Client: The target is antibiotic biosynthesis monooxygenase from the Terrabacteria group: MEKRLVTRYATRSVEAADENQRRVEAVFDELGAAKPDSVSYIVLRLADDSFVHVSFHDHGDDEVNPIASTAAFAHFQQEHADRREGPVDQQTADLVGAYITNID

My starting antibody Fv is: VH: QVQLVQSGAEVKKPGSSVKVSCKASGYTFTNYYIHWVRQAPGQGLEWIGVIDTILGTRAYNQKFKGRATITADKSTSTAYMELSSLRSEDTAVYYCARGPSMFEEPDSGFQVWGQGTLVTVSS VL: QIQLTQSPSSLSASVGDRVTITCSASSSIIYIYWYQQKPGKAPKAWIYKASSLYSGVPSRFSGSGSGTDYTLTISSLQPEDFATYYCQQYYGGKWTFGGGTKVEIK

How does it sit?

Consultant: All structures and binding outcomes here are computed, not measured. Binder residues carry H: or L: for the heavy or light chain, target residues have no prefix, and numbering is sequential along each chain.

CDR-H3 places H:F103 among T7, Y9, H53, F76 and V88, and H:M102 against I67, A68 and F73. In CDR-H2, H:I54 and H:L55 cover strand residue L5, while H:R58 forms a salt bridge with loop residue D61. CDR-L1 rests against A74 and Q78.

Client: What does H:F103S do?

Consultant: Predicted binding is reduced, so the starting design remains the incumbent. The variant cannot be placed reliably, but a small, polar serine presumably leaves the ring's largely hydrophobic pocket empty.

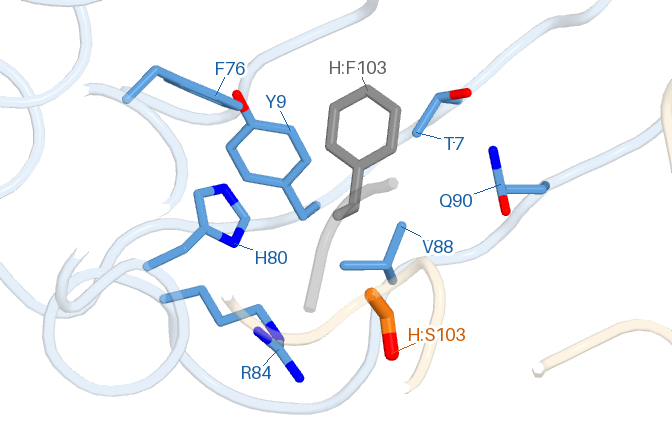
H:F103S is overlaid on the earlier pose near T7, Y9, F76 and V88, with the old side chain gray, the new one orange and target residues blue. In every panel, a dashed line is a polar contact in that particular model; the text follows the consensus of the predictions, so the two can differ.

Client: And H:E105D + L:Y31F?

Consultant: The calculation favors this design, which becomes the incumbent. The shorter aspartate gives up contact with Q78 and keeps a hydrogen bond to E79's backbone, without the close approach to its negative charge. L:F31 still lies against A74 and Q78, though tyrosine's hydrogen bonds are gone. Less repulsion may help, but neither substitution is tested alone.

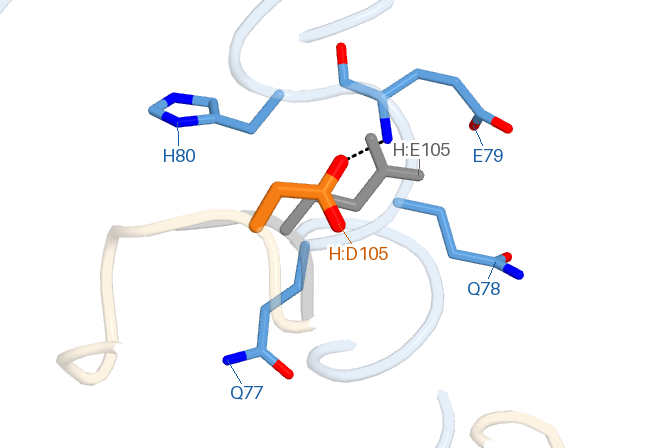
H:E105D is shown with target Q77, Q78, E79 and H80.

Client: How about H:E104G + L:G92V?

Consultant: Predicted binding is improved, and both substitutions carry forward. Valine rests on helix residue S69, which glycine only grazed. Nearby, L:I30 gains contact with A71 and A74, and L:Y90 hydrogen-bonds to A68's backbone. This closer fit may outweigh losing H:E104's salt bridge to R84 and CDR-H3's hydrogen bonds to E79 and H80, though the credit cannot be divided.

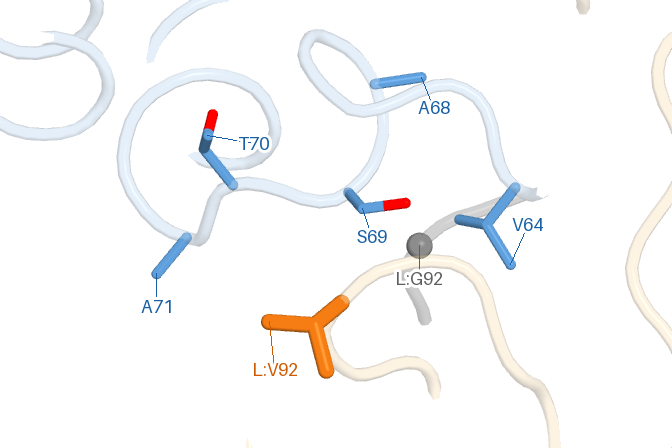
L:G92V is shown with target A68, S69, T70 and A71.

Client: What happens with H:F103M + L:F31L?

Consultant: It scores below the incumbent. Methionine occupies the same pocket, reaching V88 and Q90 but missing F73, while leucine keeps Q78 and loses A74. Flat aromatic rings may fit one or both sites better than aliphatic chains.

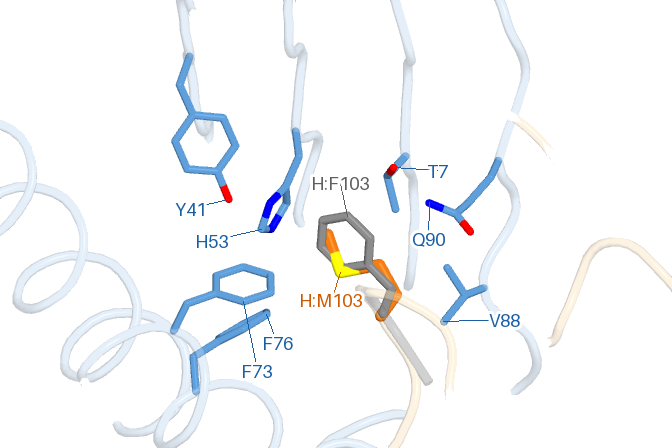
H:F103M is shown among target T7, H53, F73, F76 and V88.

Client: What about H:G56D?

Consultant: The modelled interaction gets stronger, making this the incumbent. Glycine only brushed K3 and D61, whereas aspartate hydrogen-bonds through its backbone to K3. Framework residue H:K65 also gains a salt bridge with D62. Replacing a flexible glycine may steady the loop, and an acid plausibly suits the neighboring lysine.

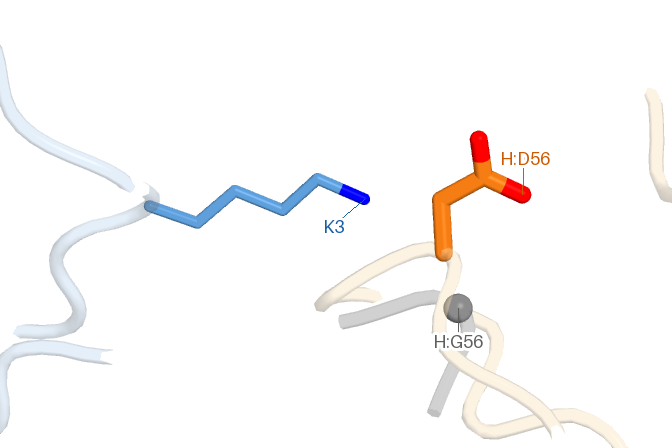
H:G56D is shown beside target K3.

Client: How does H:Y33T + H:R58H fare?

Consultant: It is disfavored by the calculation. Threonine loses tyrosine's contact with V64. Histidine still touches D61 and bonds to its backbone, but lacks arginine's salt bridge and its backbone pairing with E63. H:T57 also lets go of V64, suggesting a looser hold on this target loop.

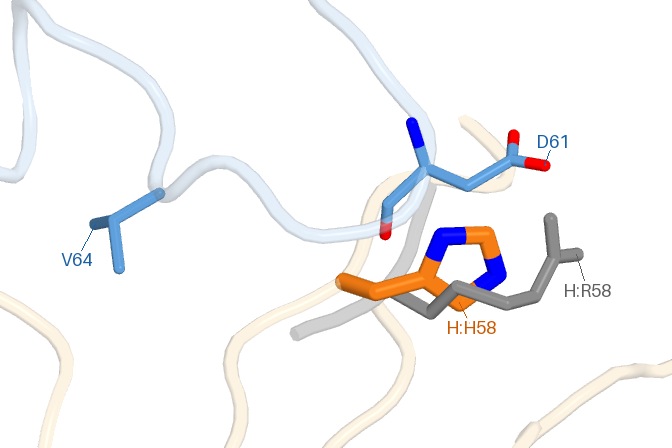
H:R58H is shown with target D61 and V64.

Client: And H:L55E + H:R58N?

Consultant: Predicted binding is greatly reduced. No dependable pose emerges, so the new contacts are unknown. Likely costs are a charge where leucine lay against L5 and H57, and the removal of D61's positive partner.

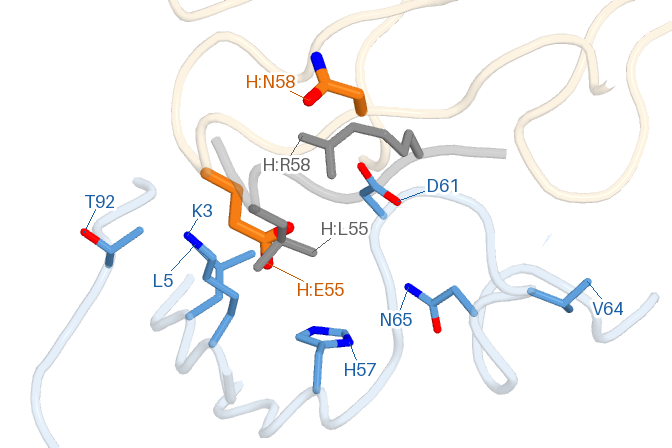
H:L55E + H:R58N is shown with target K3, L5, H57 and D61.

Client: What does H:T57N give?

Consultant: The modelled interaction gets weaker. Threonine touches H59 and V64 and hydrogen-bonds to V64's backbone; asparagine keeps only the V64 packing. CDR-H3 also sheds contacts with A68, F73 and V88. Threonine's compact pairing of hydroxyl and methyl seems to suit this spot.

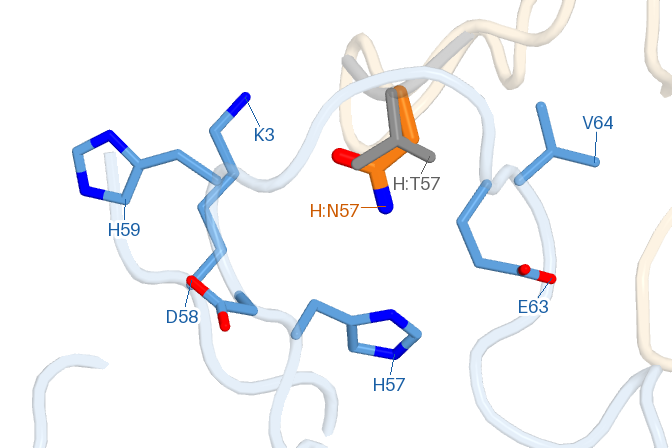
H:T57N is shown with target H59, E63 and V64.

Client: How about H:D52I?

Consultant: That substitution is predicted to be damaging. Aspartate hardly meets V64, and isoleucine makes no consistent contact, yet the pose shifts and both H:Y33 and H:T57 lose V64. The aspartate may support the loop's shape.

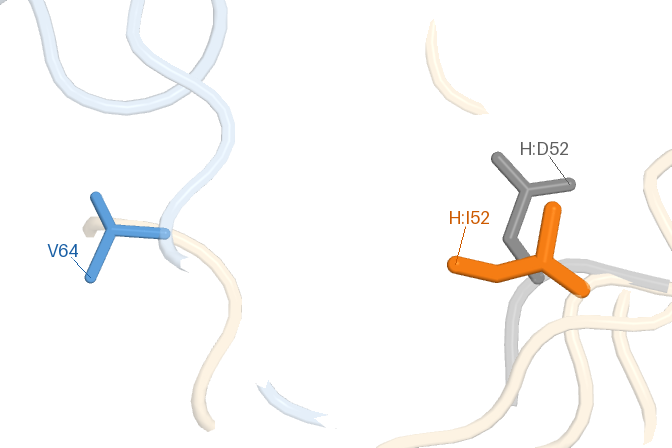
H:D52I is shown near target V64.

Client: What comes of H:I54L + H:D56G?

Consultant: This design scores below the incumbent. Leucine retains isoleucine's contacts with L5 and Q90 and adds T92, while glycine gives up the hydrogen bond to K3. Because aspartate was favored on its own, its reversal is the likelier cause, and leucine's effect remains unresolved.

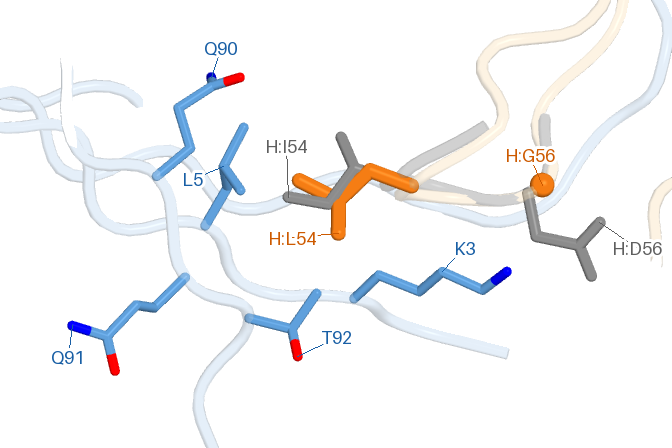
H:I54L + H:D56G is shown with target K3, L5, Q90 and T92.

Client: And H:D52S + H:R58N?

Consultant: The calculation strongly disfavors it. Serine skims V64 much as aspartate did. Asparagine preserves the backbone pairing with E63 but loses the D61 salt bridge, and H:M102 leaves A68. That points toward arginine's charge, although an indirect cost from serine is possible too.

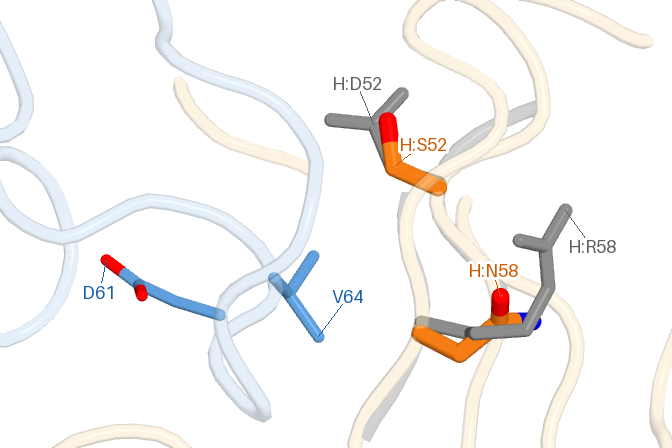
H:D52S + H:R58N is shown with target D61 and V64.

Client: What about H:G104Y + L:V92Y?

Consultant: Predicted binding is reduced. Where glycine only grazed Q77, H:Y104 meets V88 and bonds to its backbone, and L:Y92 adds T70 to valine's S69 contact. H:R58 loses its backbone pairing with E63, but L:K49 gains a salt bridge to E79, so the contacts do not clearly explain the result.

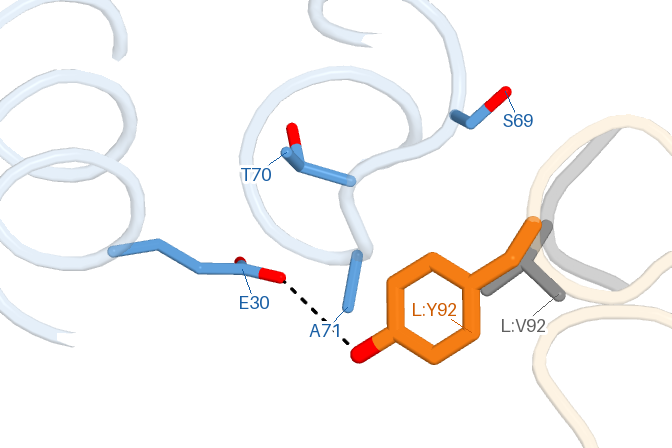
L:V92Y is shown with target S69, T70 and A71.

Client: How does L:F31I do?

Consultant: It weakens the modelled interaction. Phenylalanine spans A74 and Q78, whereas isoleucine scarcely reaches A74. Leucine also covered less of this patch, so the ring's breadth probably matters beyond simple hydrophobicity.

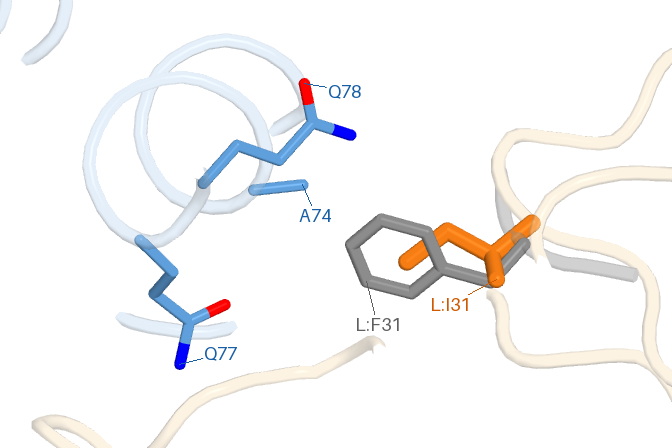
L:F31I is shown with target A74, Q77 and Q78.

Client: What happens with H:I54S + H:R58H?

Consultant: It scores far below the incumbent. Serine keeps only a faint touch on L5 and Q90, and histidine again contacts D61 without the salt bridge or the E63 pairing. H:F103 also loses Y9 and V88. Giving up hydrophobic cover and a charge pair together may explain the large drop.

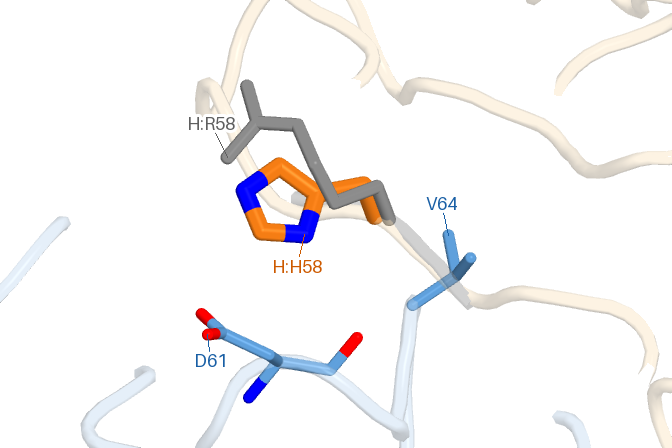
H:R58H is shown beside target D61 and V64.

Client: And H:M102G + L:Y90R?

Consultant: The pair is predicted to be damaging. Glycine keeps the backbone hydrogen bond to Q77 but has no side chain to replace methionine against I67, A68 and F73. Arginine trades tyrosine's bond to A68's backbone for one to Q77. Either change could be responsible.

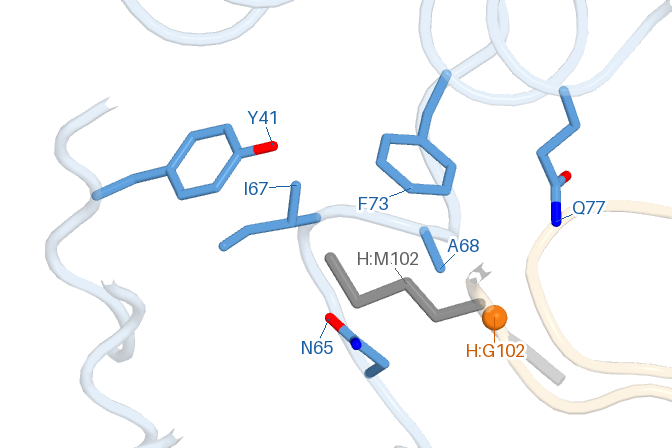
H:M102G is shown with target I67, A68, F73 and Q77.

Client: Which design is best overall?

Consultant: The one carrying H:G56D + H:E104G + H:E105D + L:Y31F + L:G92V. It scores far above the start, and its predicted interface is moderately confident. Its sequence is: VH: QVQLVQSGAEVKKPGSSVKVSCKASGYTFTNYYIHWVRQAPGQGLEWIGVIDTILDTRAYNQKFKGRATITADKSTSTAYMELSSLRSEDTAVYYCARGPSMFGDPDSGFQVWGQGTLVTVSS VL: QIQLTQSPSSLSASVGDRVTITCSASSSIIFIYWYQQKPGKAPKAWIYKASSLYSGVPSRFSGSGSGTDYTLTISSLQPEDFATYYCQQYYVGKWTFGGGTKVEIK

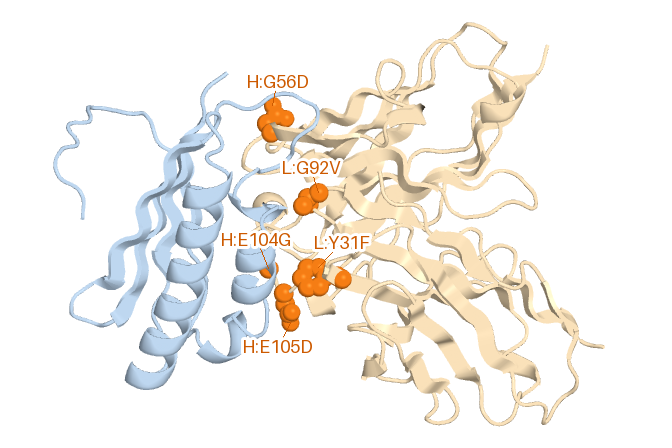
The final complex shows the target in pale blue and the binder in pale orange, with side chains changed from the start as orange spheres.

Client: So what does this target want from a binder?

Consultant: The predictions favor a hydrophobic center, with aromatic H:F103 between the target's strands and helices and H:M102 against I67, A68 and F73. Around it, they favor a ring at L:31 over A74 and Q78, and nonpolar side chains at H:54 and H:55 over L5.

Along the target loop, they favor positive H:R58 facing D61 and H:T57 bonding to V64, with H:D52 retained nearby and H:D56 beside K3. Every design replacing H:R58 scores lower, though each includes another substitution.

Compact residues at H:104, H:105 and L:92 accompany predicted gains, again only in pairs. The calculations argue against shrinking the hydrophobic anchors or making them polar, swapping the rings at H:103 and L:31 for aliphatic chains, removing D61's charged partner, or assuming that bulkier residues with extra contacts will help.